Minibinder variants against a PqiC family protein

The binder covers a patch of strands, loops and a short stretch of helix on a PqiC family protein from Vibrio taketomensis. The surface mixes tyrosines and aliphatic side chains with polar and acidic ones, and a 63-residue minibinder meets it mainly with its first two helices. All structures and effects on binding described here come from computation, not experiment.

Target sequence, possibly one domain of the protein: MRYILMVCCLALVACSSQPTSNNQQYLLPDSEQAIVASSKAPLLVIDVELAQYLDVDGIVYRVSDSEVIEAKQNQWAMDLRRQLQNQIVAQLKAKQTQYWPVQLNNALKTQDSDSLVVNIERFNGSYTGDAQVSGEWMLISPEGKIHQVQTFNYAVPLDNEGYAALVKAMSEGLQMVTDEISASF

Starting binder: SIEQVLKFFLDSLGLDEGDLSEEVISEAARIVAEASGEPPDREFSESEREALRDELRELLRSQ

Modelled complex:
Amino acid sequence: MRYILMVCCLALVACSSQPTSNNQQYLLPDSEQAIVASSKAPLLVIDVELAQYLDVDGIVYRVSDSEVIEAKQNQWAMDLRRQLQNQIVAQLKAKQTQYWPVQLNNALKTQDSDSLVVNIERFNGSYTGDAQVSGEWMLISPEGKIHQVQTFNYAVPLDNEGYAALVKAMSEGLQMVTDEISASF
Amino acid sequence: SIEQVLKFFLDSLGLDEGDLSEEVISEAARIVAEASGEPPDREFSESEREALRDELRELLRSQ
Repeated sequence: MRYILMVCCLALVACSSQPTSNNQQYLLPDSEQAIVASSKAPLLVIDVELAQYLDVDGIVYRVSDSEVIEAKQNQWAMDLRRQLQNQIVAQLKAKQTQYWPVQLNNALKTQDSDSLVVNIERFNGSYTGDAQVSGEWMLISPEGKIHQVQTFNYAVPLDNEGYAALVKAMSEGLQMVTDEISASF
Repeated sequence: SIEQVLKFFLDSLGLDEGDLSEEVISEAARIVAEASGEPPDREFSESEREALRDELRELLRSQ
């Protein structure tokens, strides 16, 4: 009888001690720049590829030349690949007039359109004190001919501590990538 | 900075508060050594381990 009451009390305490979630979610900030692209310009199909270690829910941080860790309490609110694709489309619409950028989708007829493939190799915080944004982009004709290939490797200092500052710095690195792409058209 | 490296390390473990085990301290020491360009198997003295423990506790309180 006494032990049954003790077990019941312990069970009640356990039920009342739910862990609180200390989890923050992040989006890349939208560009506030006005669209300058023309919807009458040729389409450019945007296709973003992520290195496998970046295709995760948490913000990634590099702790050495060969080791990364994933945040458990600071995560992307939306799939990082999709966020990057949306942001590149929007930023190129604001930065150049040679193309009308569109996101890749299964219903899109792309045989008559150039493609921009952006391979993201780094999109992370780093022990070096910066956000790293690196990879390569390729401009490809509808026939599969590669017109341009360029590597990019940007390191953006954080203006403050914490994850919000890291996300802002990674976003600034992405703007440098789209600045370079748009300048190459 | 080393402080930022340690903040990310704690986040990767999902720690909010509580006692820091000797395993956690040893892993933090390895990460700090590697981020500082030192050998990752460098032995931290007991005073260095205690200082690291104190810094990790402070970082957990400031979250």

Each variant carries one or more swaps in the binder and is compared with the working design, the best sequence up to that point.

Predicted affinity for the target after p.Asp16Glu: essentially unchanged. Binder Asp16 lies in a loop and only grazes target Gln73. Glutamate keeps the charge and makes no lasting contact, so little seems to be at stake here. The swap is not kept.

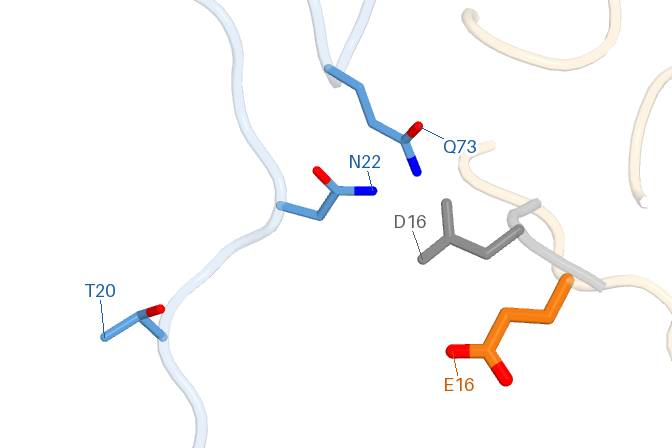
The p.Asp16Glu swap with target Thr20, Asn22 and Gln73, showing the old side chain in gray, the new one in orange and target residues in blue. Dashes in these pictures mark polar contacts in a single prediction; the text goes by what most predictions agree on, which may be fewer bonds.

Following p.Phe8Trp, the binder is predicted to bind more weakly. Phe8, on helix 1, rests against target Tyr61, Tyr163 and Leu166, a hydrophobic group well suited to a phenyl ring. The tryptophan variant cannot be placed reliably on the target, perhaps because its larger ring fits this space poorly. Phe8 stays.

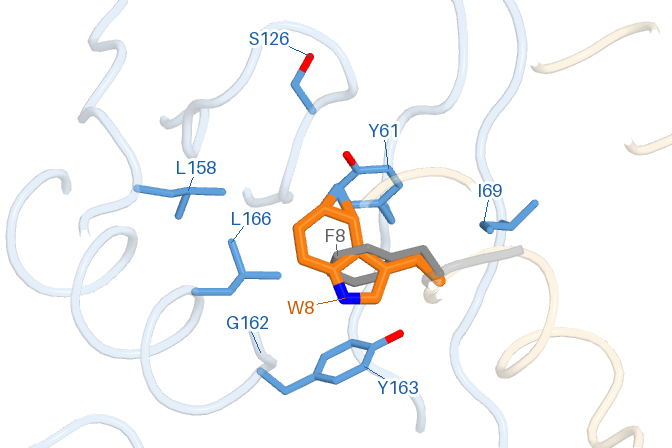
The p.Phe8Trp swap with target Tyr61, Ile69, Tyr163, Leu166 and their neighbors.

The swap p.Val5Phe appears to impair modelled binding. Val5, on helix 1, lies against target Tyr61 and Tyr127, and with phenylalanine the binder's position becomes uncertain. An aromatic ring may look like a natural partner for tyrosines, but there is probably too little room. Valine is retained.

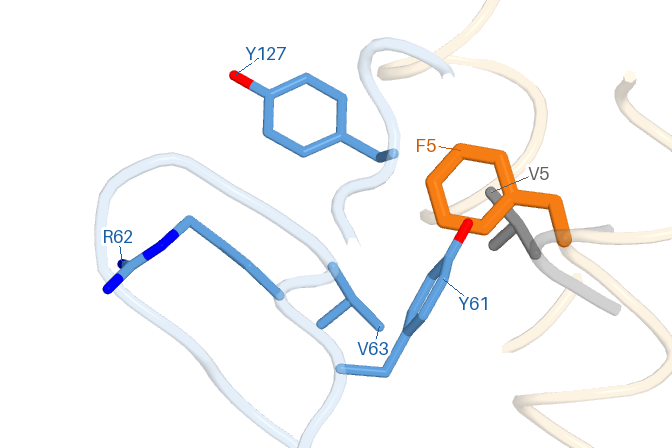
The p.Val5Phe swap with target Tyr61, Arg62, Val63 and Tyr127.

Predicted affinity after p.Lys7Arg/p.Ala35Tyr: reduced. Lys7 on helix 1 only brushes target Glu161, and Ala35 on helix 2 is just within reach of target Tyr127. Both replacements add bulk, and no dependable complex emerges. Either could be responsible, and both are dropped.

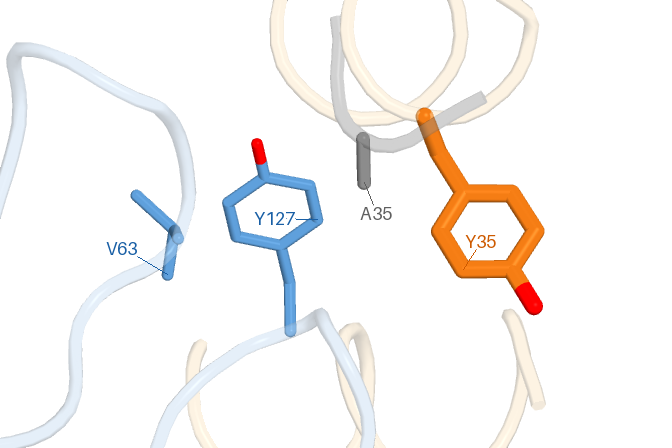
The p.Ala35Tyr swap with target Val63 and Tyr127.

Following p.Glu34Phe, the binder is expected to bind about as strongly as before. Glu34, on helix 2, leans on target Ser64. Phenylalanine keeps that contact and also reaches target Tyr127, yet the added contact brings no evident benefit. The starting sequence remains the working design.

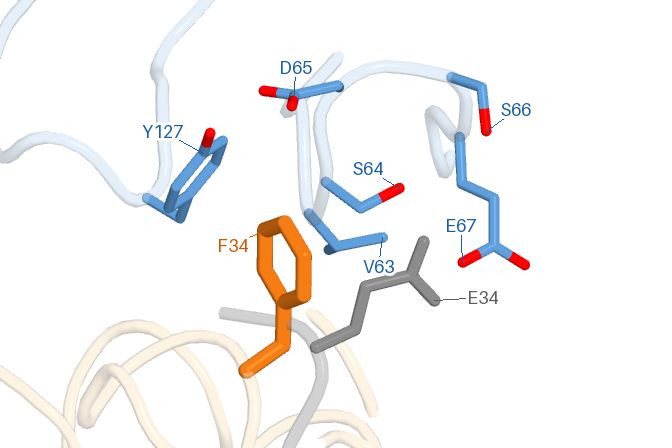
The p.Glu34Phe swap with target Ser64, Glu67, Tyr127 and nearby residues.

The swap p.Phe9Trp appears to weaken computed binding, and it is discarded. Phe9, on helix 1, makes only glancing contact with target Ile69, and the variant has no trustworthy placement. So small a contact does not explain the loss, though a larger ring might disturb the binder's own fold.

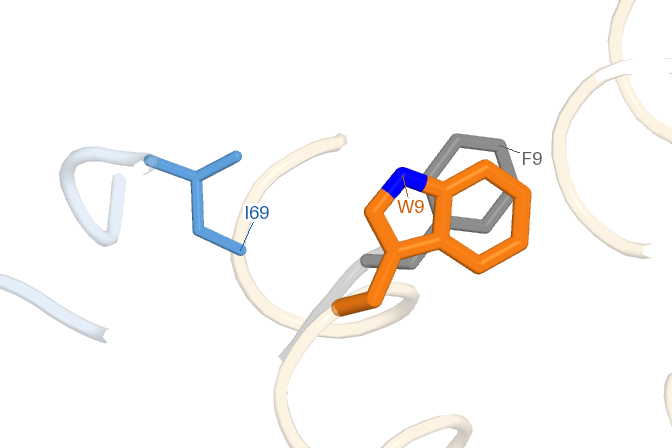
The p.Phe9Trp swap with target Ile69.

Predicted affinity after p.Lys7Met: improved. Where lysine skimmed target Glu161, methionine lightly meets target Gly162 and Tyr163. The binder shifts, and its Gln4 now lies against target Tyr61 and Glu161 and hydrogen bonds to the backbone of Gly162. An uncharged, flexible side chain may let helix 1 settle better, with much of the gain arising a turn away from the swap. Met7 enters the working design.

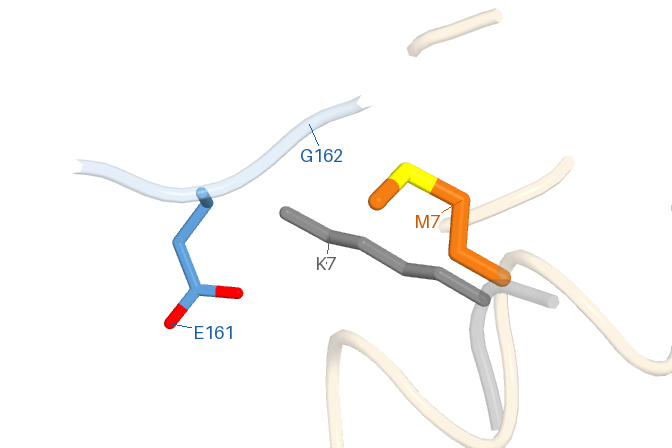
The p.Lys7Met swap with target Glu161 and Gly162.

Following p.Asp11Pro, the binder is predicted to bind far more weakly. Asp11, on helix 1, nestles against target Ala71, Gln73 and Tyr163. It hydrogen bonds to the backbone of Lys72 and Gln73 and to Asn74 and Tyr163, and its own backbone also bonds with that of Lys72. Proline has no carboxylate or backbone NH and tends to distort helices, which likely explains why the variant finds no convincing position. Asp11 stays.

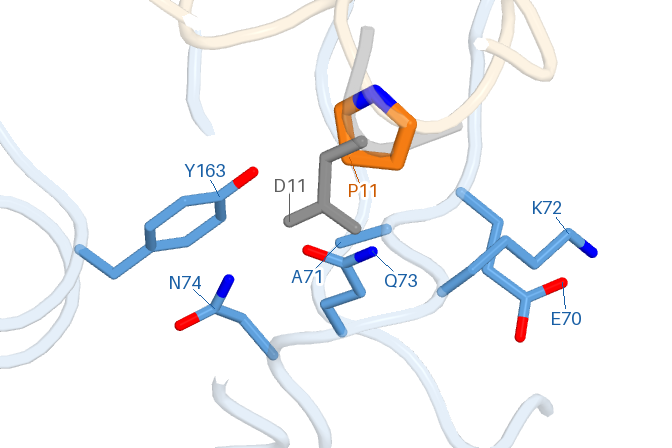
The p.Asp11Pro variant laid onto the earlier design's pose, with target Glu70 through Asn74 and Tyr163.

The pair p.Asp11Arg/p.Ile31Leu appears to impair modelled binding severely. Arginine puts a long, positive hydrogen bond donor where the short acceptor Asp11 sat, while leucine reshapes the contact that Ile31, on helix 2, makes with target Val63. The resulting complex is too uncertain to interpret. Loss of the aspartate's bonds is the likelier cause, as with proline, but the effect of Leu31 cannot be separated. Neither swap is kept.

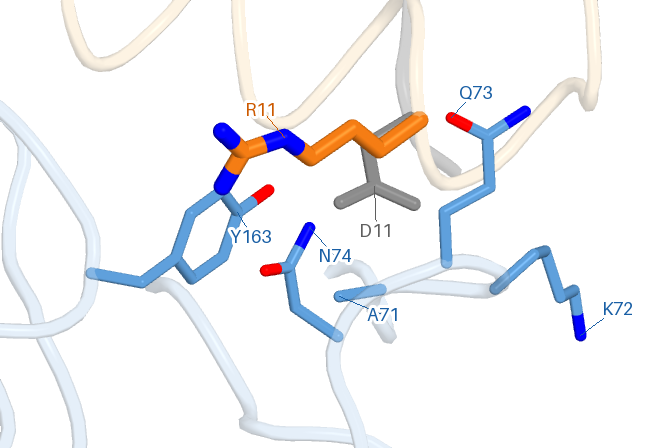
The p.Asp11Arg swap, with the variant laid onto the earlier design's pose beside target Ala71 through Asn74 and Tyr163.

Predicted affinity after p.Gly14Leu/p.Ala35Ser: improved. Gly14, in the loop after helix 1, hardly reaches target Lys72 and Gln73, whereas leucine lies against both. Ala35 by now rests on target Tyr127, and serine does the same. Binder Met7 also closes in on target Gly162. Giving position 14 a side chain plausibly helps by covering more of the target loop, although neither swap is tested alone. Both are carried forward.

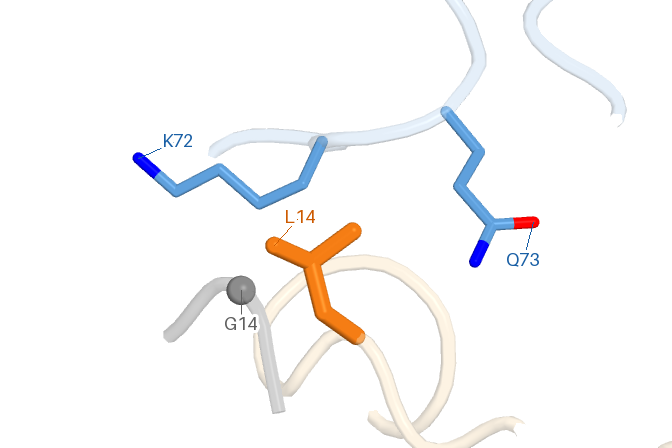
The p.Gly14Leu swap with target Lys72 and Gln73.

Following p.Phe8Ala, the binder is expected to bind much more weakly. In the working design, the Phe8 ring is surrounded by target Ile59, Tyr61, Ile69, Ala71, Tyr163 and Leu166. A methyl group presumably leaves this hydrophobic site mostly empty, and the variant cannot be positioned with confidence. Phenylalanine is retained.

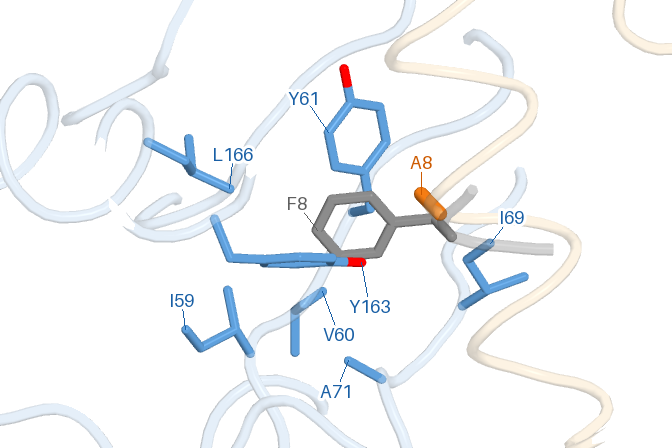
The p.Phe8Ala swap with target Ile59, Val60, Tyr61, Ile69, Ala71, Tyr163 and Leu166.

The swap p.Gln4Met appears to improve computed binding. Gln4, on helix 1, contacts target Tyr61 and Gly162 and hydrogen bonds to the Gly162 backbone. Methionine gives up that bond but lies along Tyr61, Glu161 and Gly162, and binder Glu3 comes against Glu161. Binder Met7 loses its close contact with Gly162, and Asp11 its backbone-to-backbone bond with target Lys72. A nonpolar chain beside the tyrosine ring seems to be worth more than these losses. Met4 joins the working design.

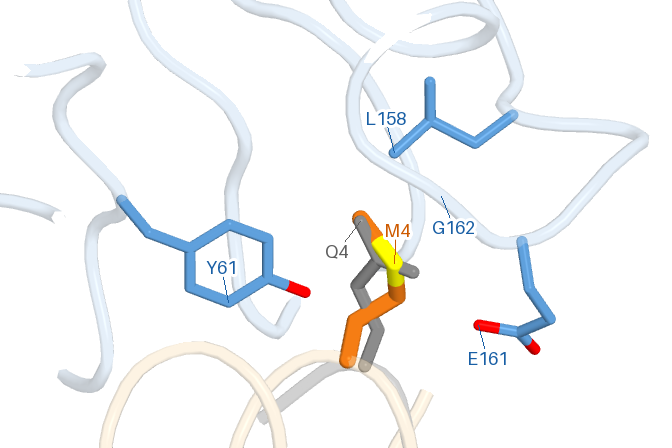
The p.Gln4Met swap with target Tyr61, Leu158, Glu161 and Gly162.

Predicted affinity after p.Leu14Lys/p.Glu34Ile: improved. Lys14 lies against target Lys72 and Gln73 as leucine did, probably using the hydrocarbon part of its chain. Glu34 by now sits near the like charge of target Glu67, while isoleucine contacts both Ser64 and Glu67. Relief of that repulsion may contribute, but phenylalanine removed the same charge in the starting design without a gain, so shape, context or Lys14 may matter too. Both swaps are kept.

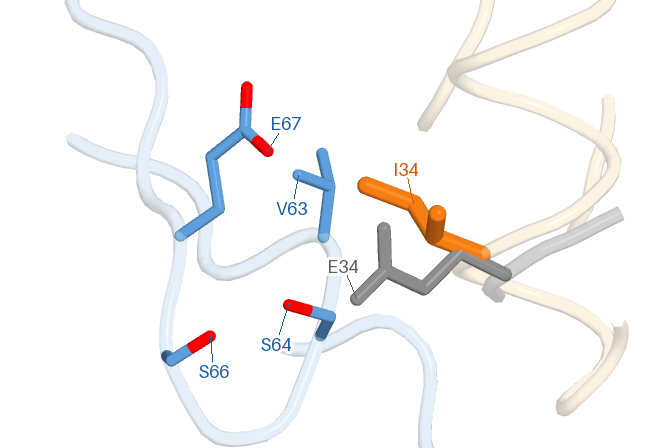
The p.Glu34Ile swap with target Val63, Ser64, Ser66 and Glu67.

Following p.Phe8Ala in this newer working design, the binder is predicted to bind more weakly. Ala8 still touches target Tyr61, but the ring's contacts with Ile59, Ala71, Tyr163 and Leu166 are gone. Binder Met4 moves from Leu166 to Tyr163, while Met7 loses its contact with Tyr163 and Asp11 its hydrogen bond to it. The ring thus seems to hold its neighbors in place as well. The loss is milder than before, perhaps because the intervening swaps add support, but Phe8 stays.

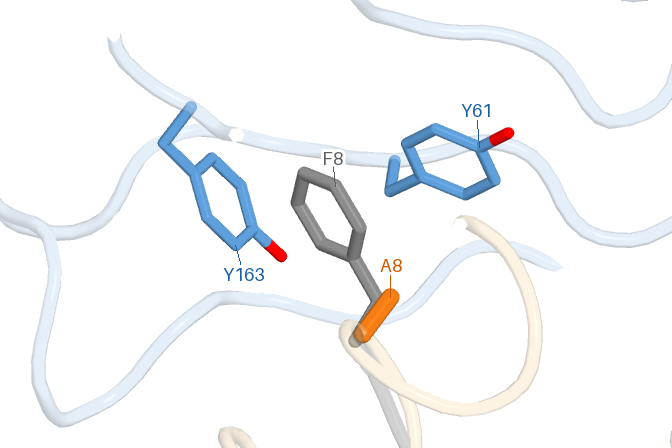
The p.Phe8Ala swap, with the old binder laid onto the new pose beside target Tyr61 and Tyr163.

The pair p.Phe8Ala/p.Phe9Tyr appears to impair modelled binding greatly. Ala8 again keeps only target Tyr61, and binder Met4, Met7 and Asp11 change as they do with alanine alone. Tyr9, like Phe9, merely grazes target Ile69. The binder shifts, bringing its Ser12 against Ile69 and its Ile34 against target Tyr127, without making up for the missing ring. The larger drop suggests that Tyr9 adds a cost, which its contacts do not explain. Both swaps are rejected.

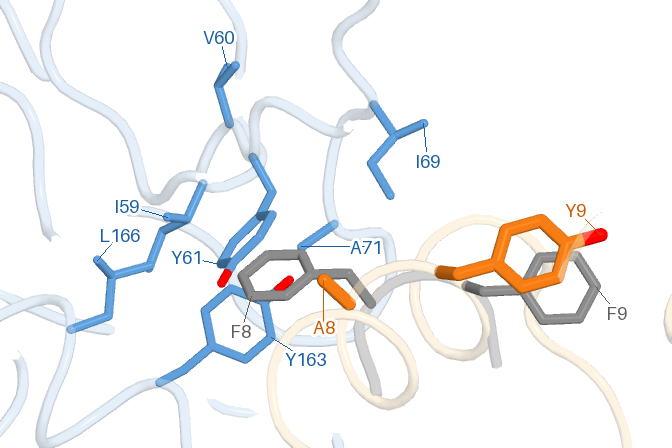
The p.Phe8Ala/p.Phe9Tyr swaps with target Ile59, Val60, Tyr61, Ile69, Ala71, Tyr163 and Leu166.

The best design overall differs from the start by p.Gln4Met/p.Lys7Met/p.Gly14Lys/p.Glu34Ile/p.Ala35Ser. It is predicted to bind far better, and its interface is modelled with confidence.

Final binder: SIEMVLMFFLDSLKLDEGDLSEEVISEAARIVAISSGEPPDREFSESEREALRDELRELLRSQ

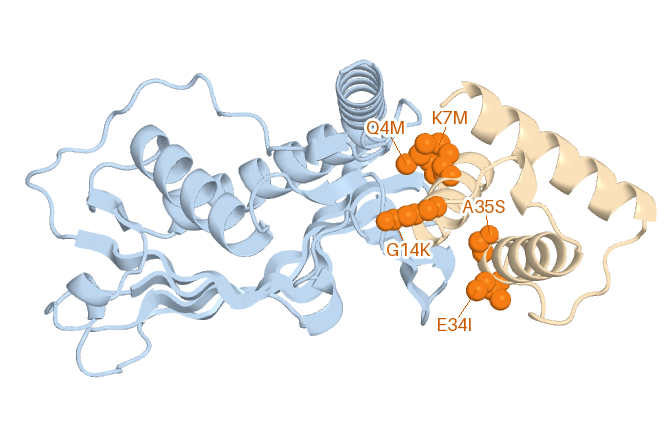
The whole final complex, with the target in pale blue, the binder in pale orange and side chains that differ from the start as orange spheres.

The predictions favor a binder whose first helix carries the interface through Phe8 and Asp11. Position 8 needs a phenyl-sized hydrophobic group among target Ile59, Tyr61, Ala71, Tyr163 and Leu166, with both alanine and tryptophan faring worse. Position 11 favors a short hydrogen bond acceptor facing the target's Lys72 to Asn74 stretch and Tyr163. Flexible, nonpolar methionines suit positions 4 and 7, beside target Gly162.

At the edges, the favored designs have a side chain at 14 long enough to reach target Lys72 and Gln73, isoleucine at 34 beside Ser64 and Glu67, and a small residue at 35 against Tyr127, though each of these swaps was tested only with another. Binder Arg30 keeps its salt bridge with target Glu67, and Ile31 covers target Val63 and Ile69. The predictions advise against removing the Phe8 ring or the Asp11 carboxylate, and against placing larger aromatic side chains at positions 5, 8 and 9.